# Shaping a minibinder against an antirestriction protein

Antirestriction proteins help foreign DNA evade the restriction enzymes of bacteria. One of them was the target for a 68-residue helical minibinder, modelled against a site that mixed aromatic rings, an exposed loop and acidic side chains.

Target sequence: MENLSEARIYVGTYAKYNEGSIFGEWMDLADYSDSEEFYDACKVLHSDEEDPELMFQDWENIPSGLIGESWLSENIFEVIEAVSDLSETQQNAFSVWLNHTSSDIASENINDLIQSFEDDYQGEYKDEEDYAYELVEDCYDLPDFAKTYFDYEKFARDLFMTDYWFEDGFVFRIN

Starting binder: NKKSREKRKERVLEEARELLEEFRENGKLSPISRRELFRLARIIQEHFPDDEEAQELFEEMLEVIRQN

The predicted pose of the binder on its target:
Amino acid sequence: MENLSEARIYVGTYAKYNEGSIFGEWMDLADYSDSEEFYDACKVLHSDEEDPELMFQDWENIPSGLIGESWLSENIFEVIEAVSDLSETQQNAFSVWLNHTSSDIASENINDLIQSFEDDYQGEYKDEEDYAYELVEDCYDLPDFAKTYFDYEKFARDLFMTDYWFEDGFVFRIN
Amino acid sequence: NKKSREKRKERVLEEARELLEEFRENGKLSPISRRELFRLARIIQEHFPDDEEAQELFEEMLEVIRQN
């Protein structure tokens, strides 16, 4: 997943492109609260044209499917805002989760995706055994005597074979 | 850094010269080549505005773009 806080578009016009003018400007999507504000700024940039036909000549840090040369998803600003509300750690975990589940951020409702991610996400751990230890401490009332002999490594292997998956320090439930 | 920036400049200028040669040989640019030349000109203007070598090529690039 791209770093959406750095999403930007180089905005020109078809008229300028066709006449050989390279005039345009990189516009940071984080500077705008919605598509209306963004398009208003584009019109100001190209105010020498009465009705500019905008041409997005290049872009960075925008997921595939949310932008094209002559169109921008109206939902991109909602996506940026929703993802920006996650902590940095959660954004990294969300990226891992999206890749693993093959989820399409361009076609699915972003709030539903984040809810599904939050439902699956268990947190950040050193390794599978670290998670297994915490799970035993939090969810199983083992006598102190039994904890001394408990095989956390074997328990972790069983957990992560059937109930959880682990990638890049992040633990998720299997659905 | 300066080494990475200089290497990028060399690549941009080399690619631009290849497209200008296409124009010299054929008397025109394909639509794809014109789009690429436009992109390279924009990079030069943004990242190498004070580089004398790049700016000389930039002027030639703009002239070719306008002719196509």

On the target, a helix carrying Y14, Y17, N18 and E19 led into the loop of G20, S21 and I22. Nearby strands supplied Y10, W26, M55, Q57 and D58, and another loop added E69. The binder faced this surface with helices 2 and 3.

A script chose the mutations, and each variant was built from and compared with the parent sequence, meaning the best design up to that point. None of these binders was made or tested, so all structures and effects on binding are predictions.

## Phenylalanines facing the target loop

F58L shortened a side chain on binder helix 3 that rested against the target's I22. Predicted affinity was essentially unchanged, and the parent sequence was retained. The leucine made no consistent contact with the target, which suggested that this particular contact with I22 contributed little.

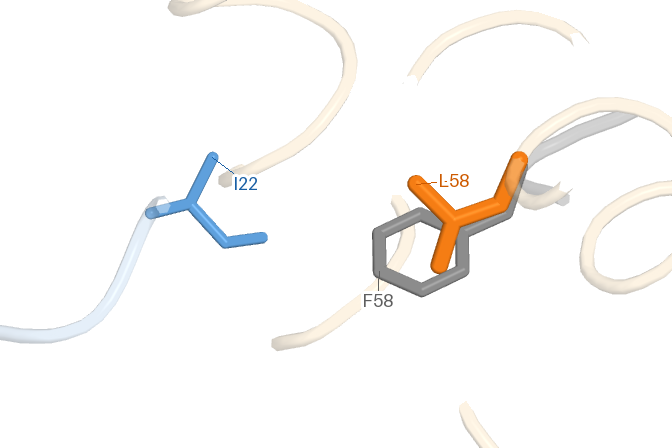
F58L beside target I22, with the old side chain in gray, the new one in orange and the target in blue. Each close-up shows one of several predicted models, with close polar atoms joined by dashes; some don't hold up in repeat predictions, and the text doesn't count them.

On binder helix 2, F38 lay against the target's Y17, S21, I22 and Q57. Replacing it through F38H was predicted to weaken binding. The variant could not be placed reliably on the target. Histidine is smaller and more polar than phenylalanine, and probably suited the nonpolar surfaces of Y17 and I22 less well.

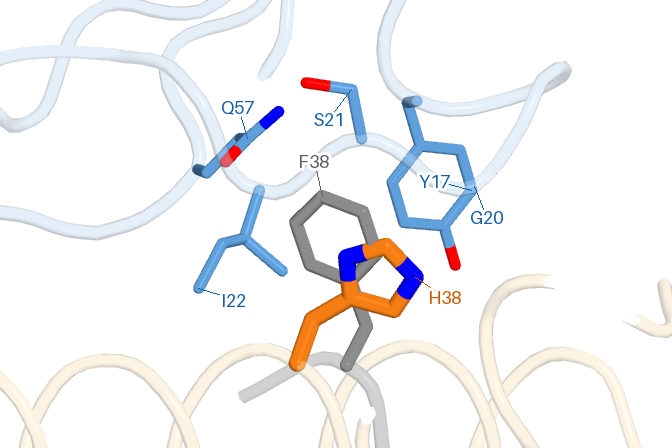
F38H among target residues Y17, G20, S21, I22 and Q57.

F38E put a carboxylate in place of the same ring. Predicted affinity was lower, so F38 stayed. No dependable binding arrangement emerged, plausibly because a negative charge is costly to bury, especially on an already acidic surface.

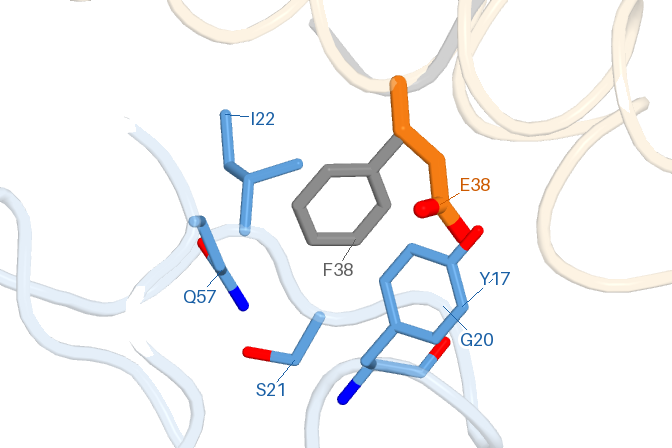
F38E laid onto the parent's pose, with target Y17, G20, S21, I22 and Q57.

## The end of helix 3

The binder's I65 sat against target G20, and I65M exchanged its branched side chain for a longer, more flexible one. Predicted affinity was much higher, and this variant became the parent sequence.

M65 itself only grazed G20 and I22. The new contacts appeared on helix 2, where binder R34 and R35 both settled against target Y17, and R35 added a backbone hydrogen bond to it. Methionine may have allowed the whole binder to seat better, a reminder to look beyond the mutated residue.

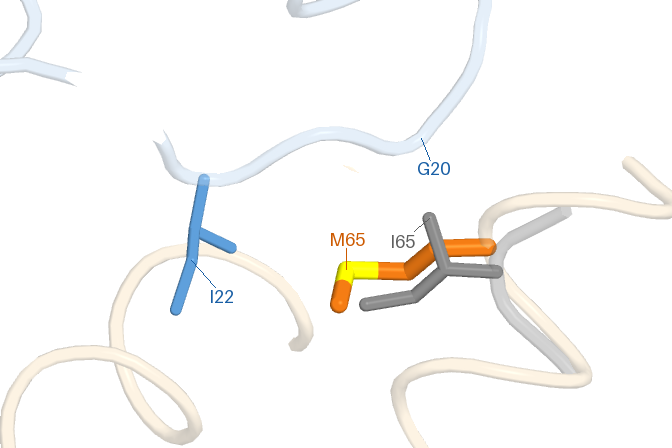
I65M next to target G20 and I22.

L40N/R66K changed a helix 2 leucine that had no regular target contact and a helix 3 arginine that brushed the target's E19 and G20. The pair was predicted to strengthen binding, and both mutations were carried forward. N40 remained out of contact, while K66 kept the positive charge and the same light touch. The contacts did not explain the gain, and neither mutation could be credited alone.

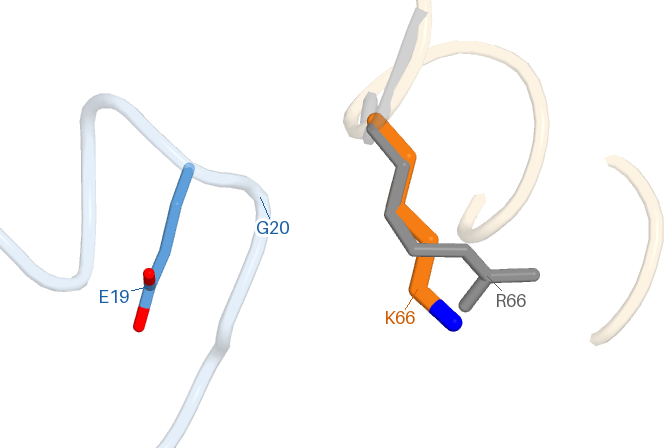
R66K near target E19 and G20.

## Along helix 2 and the rim of the site

A41M/E46M introduced two methionines into the binder. A41 had lightly touched target I22, and E46 had formed a hydrogen bond with target W26. Predicted affinity was much lower, and the variant was set aside.

M41 only skimmed G20 and I22, and M46 leaned on target Y10 with the W26 bond gone. Elsewhere, binder L62 and M65 gained packing against G20 and Y17, respectively, but R34 lost its hydrogen bond to the Y17 backbone and F58 came off I22. The added nonpolar contacts apparently did not compensate for those lost.

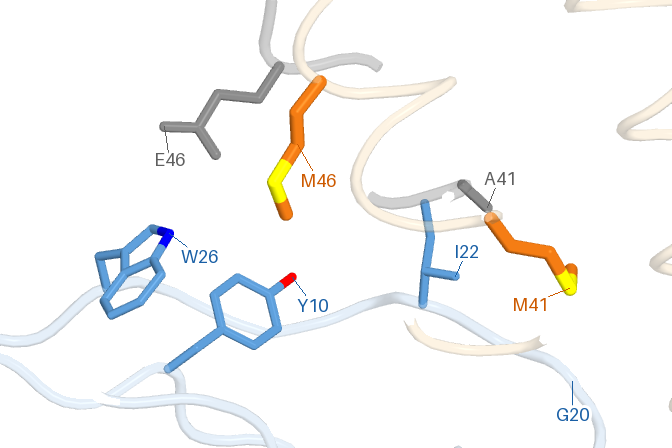
A41M/E46M with target Y10, G20, I22 and W26.

F38D/Q45H replaced the binder's F38, which now lay against target Y17, G20, S21 and I22, along with Q45, which rested on I22. Together they were predicted to weaken binding greatly, and the binder's position became uncertain. Aspartate at 38 was the likelier cause, given the earlier result with glutamate, although Q45H may have contributed.

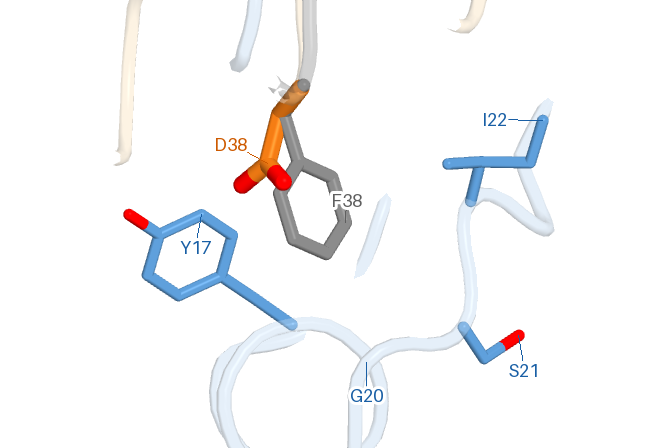
F38D superimposed on the parent's pose, with target Y17, G20, S21 and I22.

In R39K/Q45A, the binder's R39, in marginal contact with target D58, became lysine, while the glutamine against I22 was cut back to alanine. Predicted affinity stayed about level, and the parent sequence stood. K39 still just reached D58, and A45 kept only a faint contact with I22. The full glutamine side chain seemed dispensable, at least in this pairing.

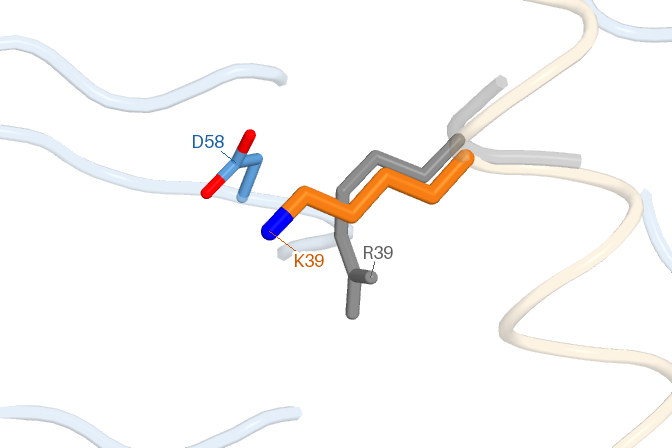
R39K beside target D58.

K66A removed the charge and most of the side chain from the binder residue that brushed target E19 and G20. It made no appreciable difference to predicted affinity, and K66 was kept. Alanine touched the same residues just as lightly, suggesting that a positive charge near E19 mattered little.

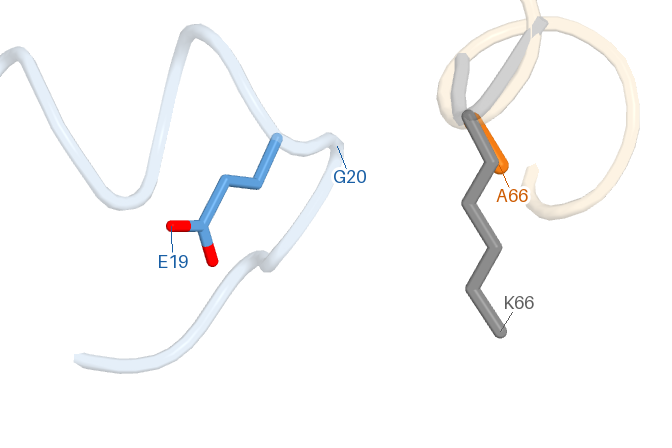
K66A alongside target E19 and G20.

## The surface between Y17 and I22

F38H/R39K combined two substitutions already seen, one at the binder ring covering target Y17 and the G20–I22 loop, the other at the arginine near target D58. Predicted affinity was far lower than for the parent sequence.

H38 still packed against Y17 and I22 and made a hydrogen bond to the S21 backbone, while K39 formed a salt bridge with D58. Histidine had been unfavorable alone, so it was the probable cause here too. A polar group gives up contact with water on entering an interface, and a new hydrogen bond may not repay that cost.

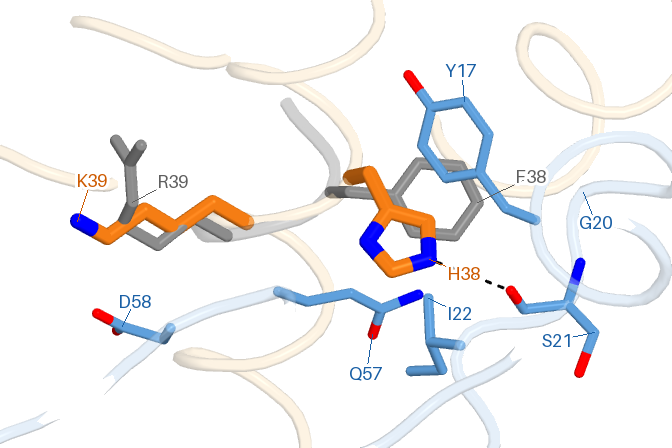
F38H/R39K with target Y17, G20, S21, I22, Q57 and D58.

F38Y added just a hydroxyl to the ring lying against Y17 and the loop. This was predicted to weaken binding sharply, and no trustworthy model of the complex resulted. The hydroxyl may have lacked either room or a hydrogen-bonding partner.

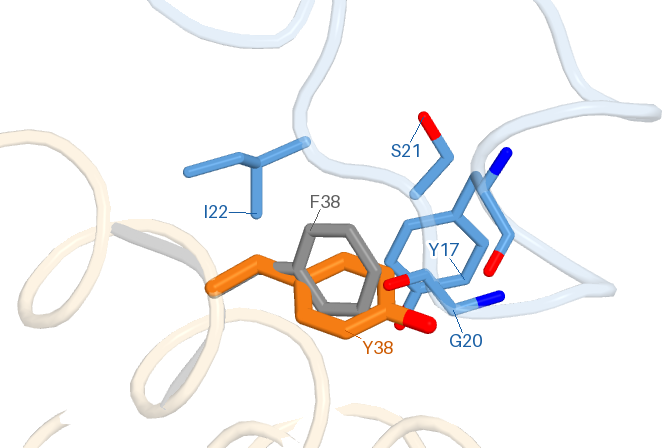
F38Y overlaid on the parent's pose, with target Y17, G20, S21 and I22.

F38M offered the same target surface a flexible nonpolar chain in place of the ring. Predicted affinity was again much lower, leaving phenylalanine in place. The variant had no well-defined placement. Hydrophobicity alone appeared insufficient, perhaps because methionine lacks a broad, rigid face.

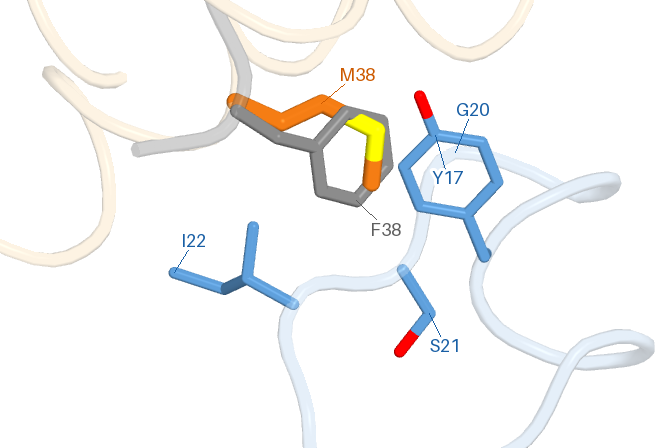
F38M with target Y17, G20, S21 and I22.

## The helix 2 arginines

R35N/M65S changed both contacting helices of the binder. R35 had packed against target Y17, made a backbone hydrogen bond to it and formed a salt bridge with target E69, while M65 had grazed G20 and I22. The combination was predicted to weaken binding severely and was dropped.

The new contacts could not be established. Asparagine has neither the charge nor the reach of arginine, and serine offers little of methionine's nonpolar surface, so either mutation could have been responsible.

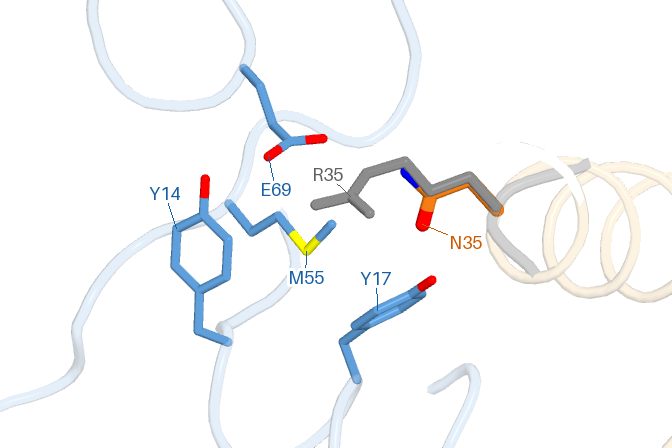
R35N laid onto the parent's pose, with target Y14, Y17, M55 and E69.

R34Q/R39D replaced the binder arginine that lay on target Y17 and hydrogen-bonded to its backbone, together with the one just touching target D58. Predicted affinity was much lower, and both arginines stayed. The binding geometry was unresolved, but losing two positive charges and adding an acid near D58 would be expected to suit this acidic site poorly.

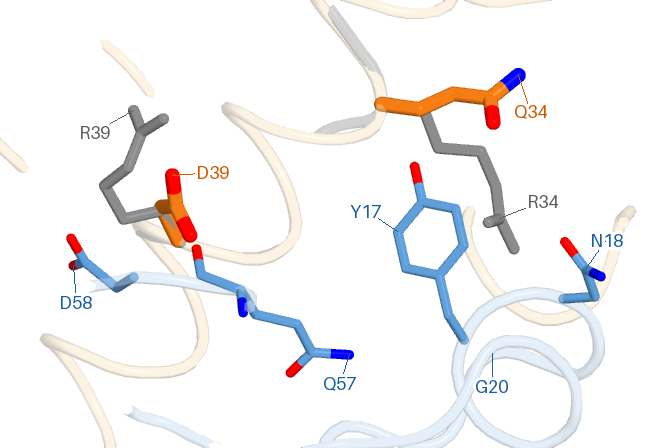
R34Q/R39D placed on the parent's pose, with target Y17, N18, G20, Q57 and D58.

## Outside the contact surface

A16G/N68D altered an alanine in binder helix 1 and the asparagine at the C-terminus, neither of which had a sustained target contact. Predicted affinity was higher, and both mutations joined the parent sequence.

The new residues also stayed clear of the target, although binder M65 now packed more fully against I22. A small adjustment of the helices might have helped, but the contacts did not reveal how, or which mutation mattered.

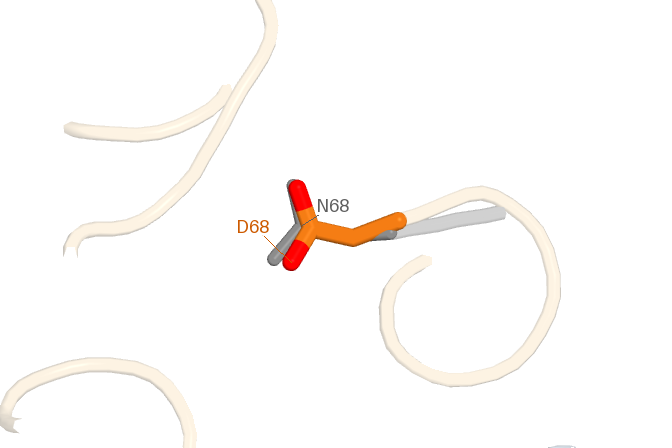
N68D on the binder, with no target residue close enough to be drawn.

## Contacts with the target's strands and loop

In this parent sequence, binder R39 formed a salt bridge with target D58, and E46 still hydrogen-bonded to target W26. R39Y/E46A replaced both and was predicted to weaken binding greatly. The model gave no reliable orientation for the variant. Tyrosine cannot form the salt bridge and an alanine side chain cannot accept the hydrogen bond, so either loss or both may have counted.

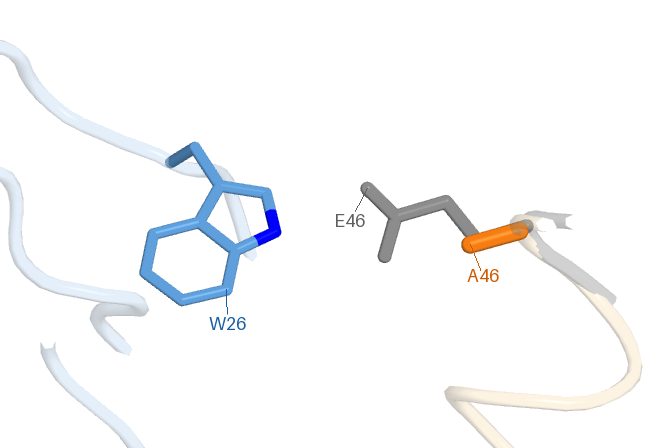
E46A superimposed on the parent's pose, beside target W26.

A41F/M65L enlarged the binder alanine that skimmed target I22 and put a branched side chain where methionine rested on G20 and I22. Predicted affinity was far lower, and neither mutation was kept. With the binder's placement in doubt, crowding at position 41 was one plausible reason, consistent with the variant containing A41M. Leucine might also have fitted the loop less well than methionine.

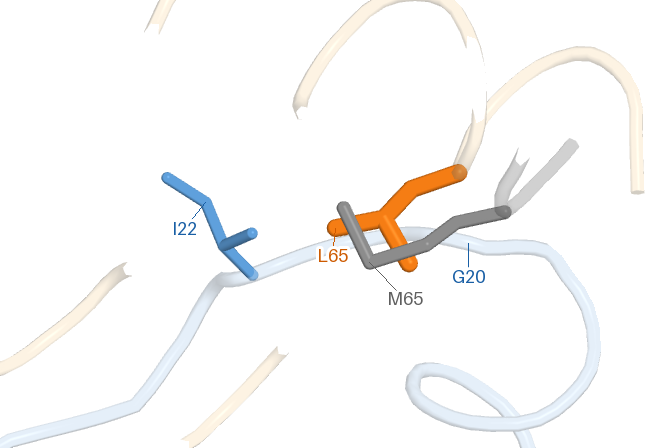
M65L next to target G20 and I22.

F38W put a larger ring system where the binder's phenylalanine met target Y17, G20 and I22. The mutation was predicted to weaken binding by a wide margin.

W38 contacted Y10, Y17, I22 and Q57, and binder R34 and R35 gained hydrogen bonds to the backbones of target N18 and Q57, respectively. However, R34 no longer packed against Y17, nor M65 against I22. The bulkier ring seemed to reach farther at the expense of the surrounding fit.

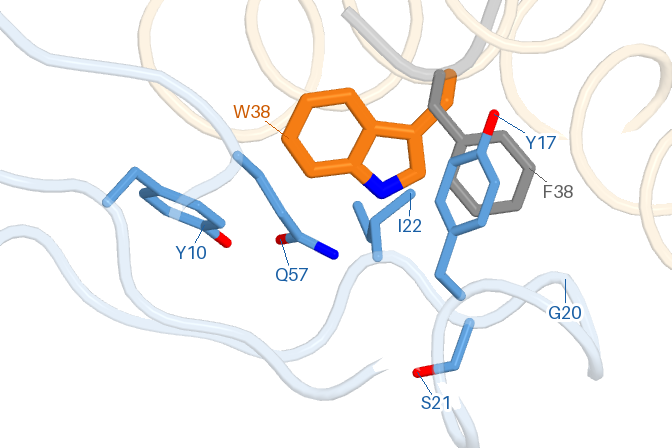
F38W among target Y10, Y17, G20, S21, I22 and Q57.

## The whole interface

The best design overall carried A16G/L40N/I65M/R66K/N68D. Its predicted affinity was much higher than that of the starting binder, and its interface was modelled with confidence.

Final binder: NKKSREKRKERVLEEGRELLEEFRENGKLSPISRRELFRNARIIQEHFPDDEEAQELFEEMLEVMKQD

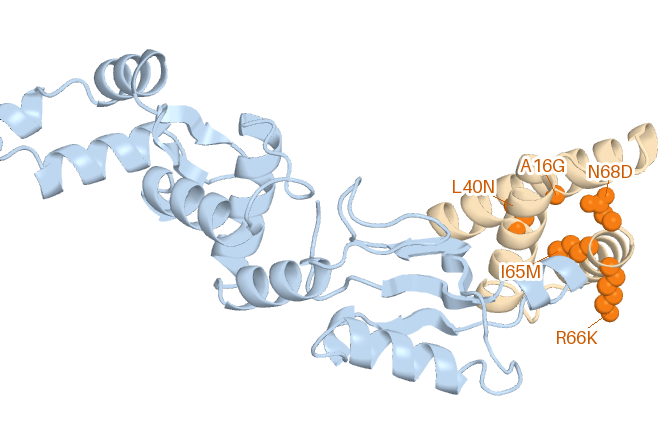
The final complex, with the target in pale blue, the binder in pale orange and side chains that differ from the start as orange spheres.

The predictions favored a binder centered on phenylalanine at position 38, lying against target Y17, G20 and I22. Every variant that replaced it fared worse, whether with an acid, methionine or another aromatic ring. Beside it, they favored flexible methionine at 65 over the G20–I22 loop, the only single mutation to give a large predicted gain. Position 41 appeared best left small, although larger residues were tried only in pairs.

Around that center, the favored binder used long polar side chains. R34 and R35 gripped target Y17, with R35 also touching M55 and pairing with E69. R39 and R42 formed salt bridges with target D58, R42 also rested on Y10, and E46 hydrogen-bonded to W26. Support for these was less direct, since R42 was never mutated and the others changed only in pairs. Positions 45, 58 and 66 tolerated smaller residues, and lysine could stand in at 39.

The predictions argued against polarity or extra bulk at 38, against trading the helix 2 arginines for neutral or acidic residues, and against giving up the bond to W26. New contacts alone were a poor guide, since several variants gained them while predicted affinity fell.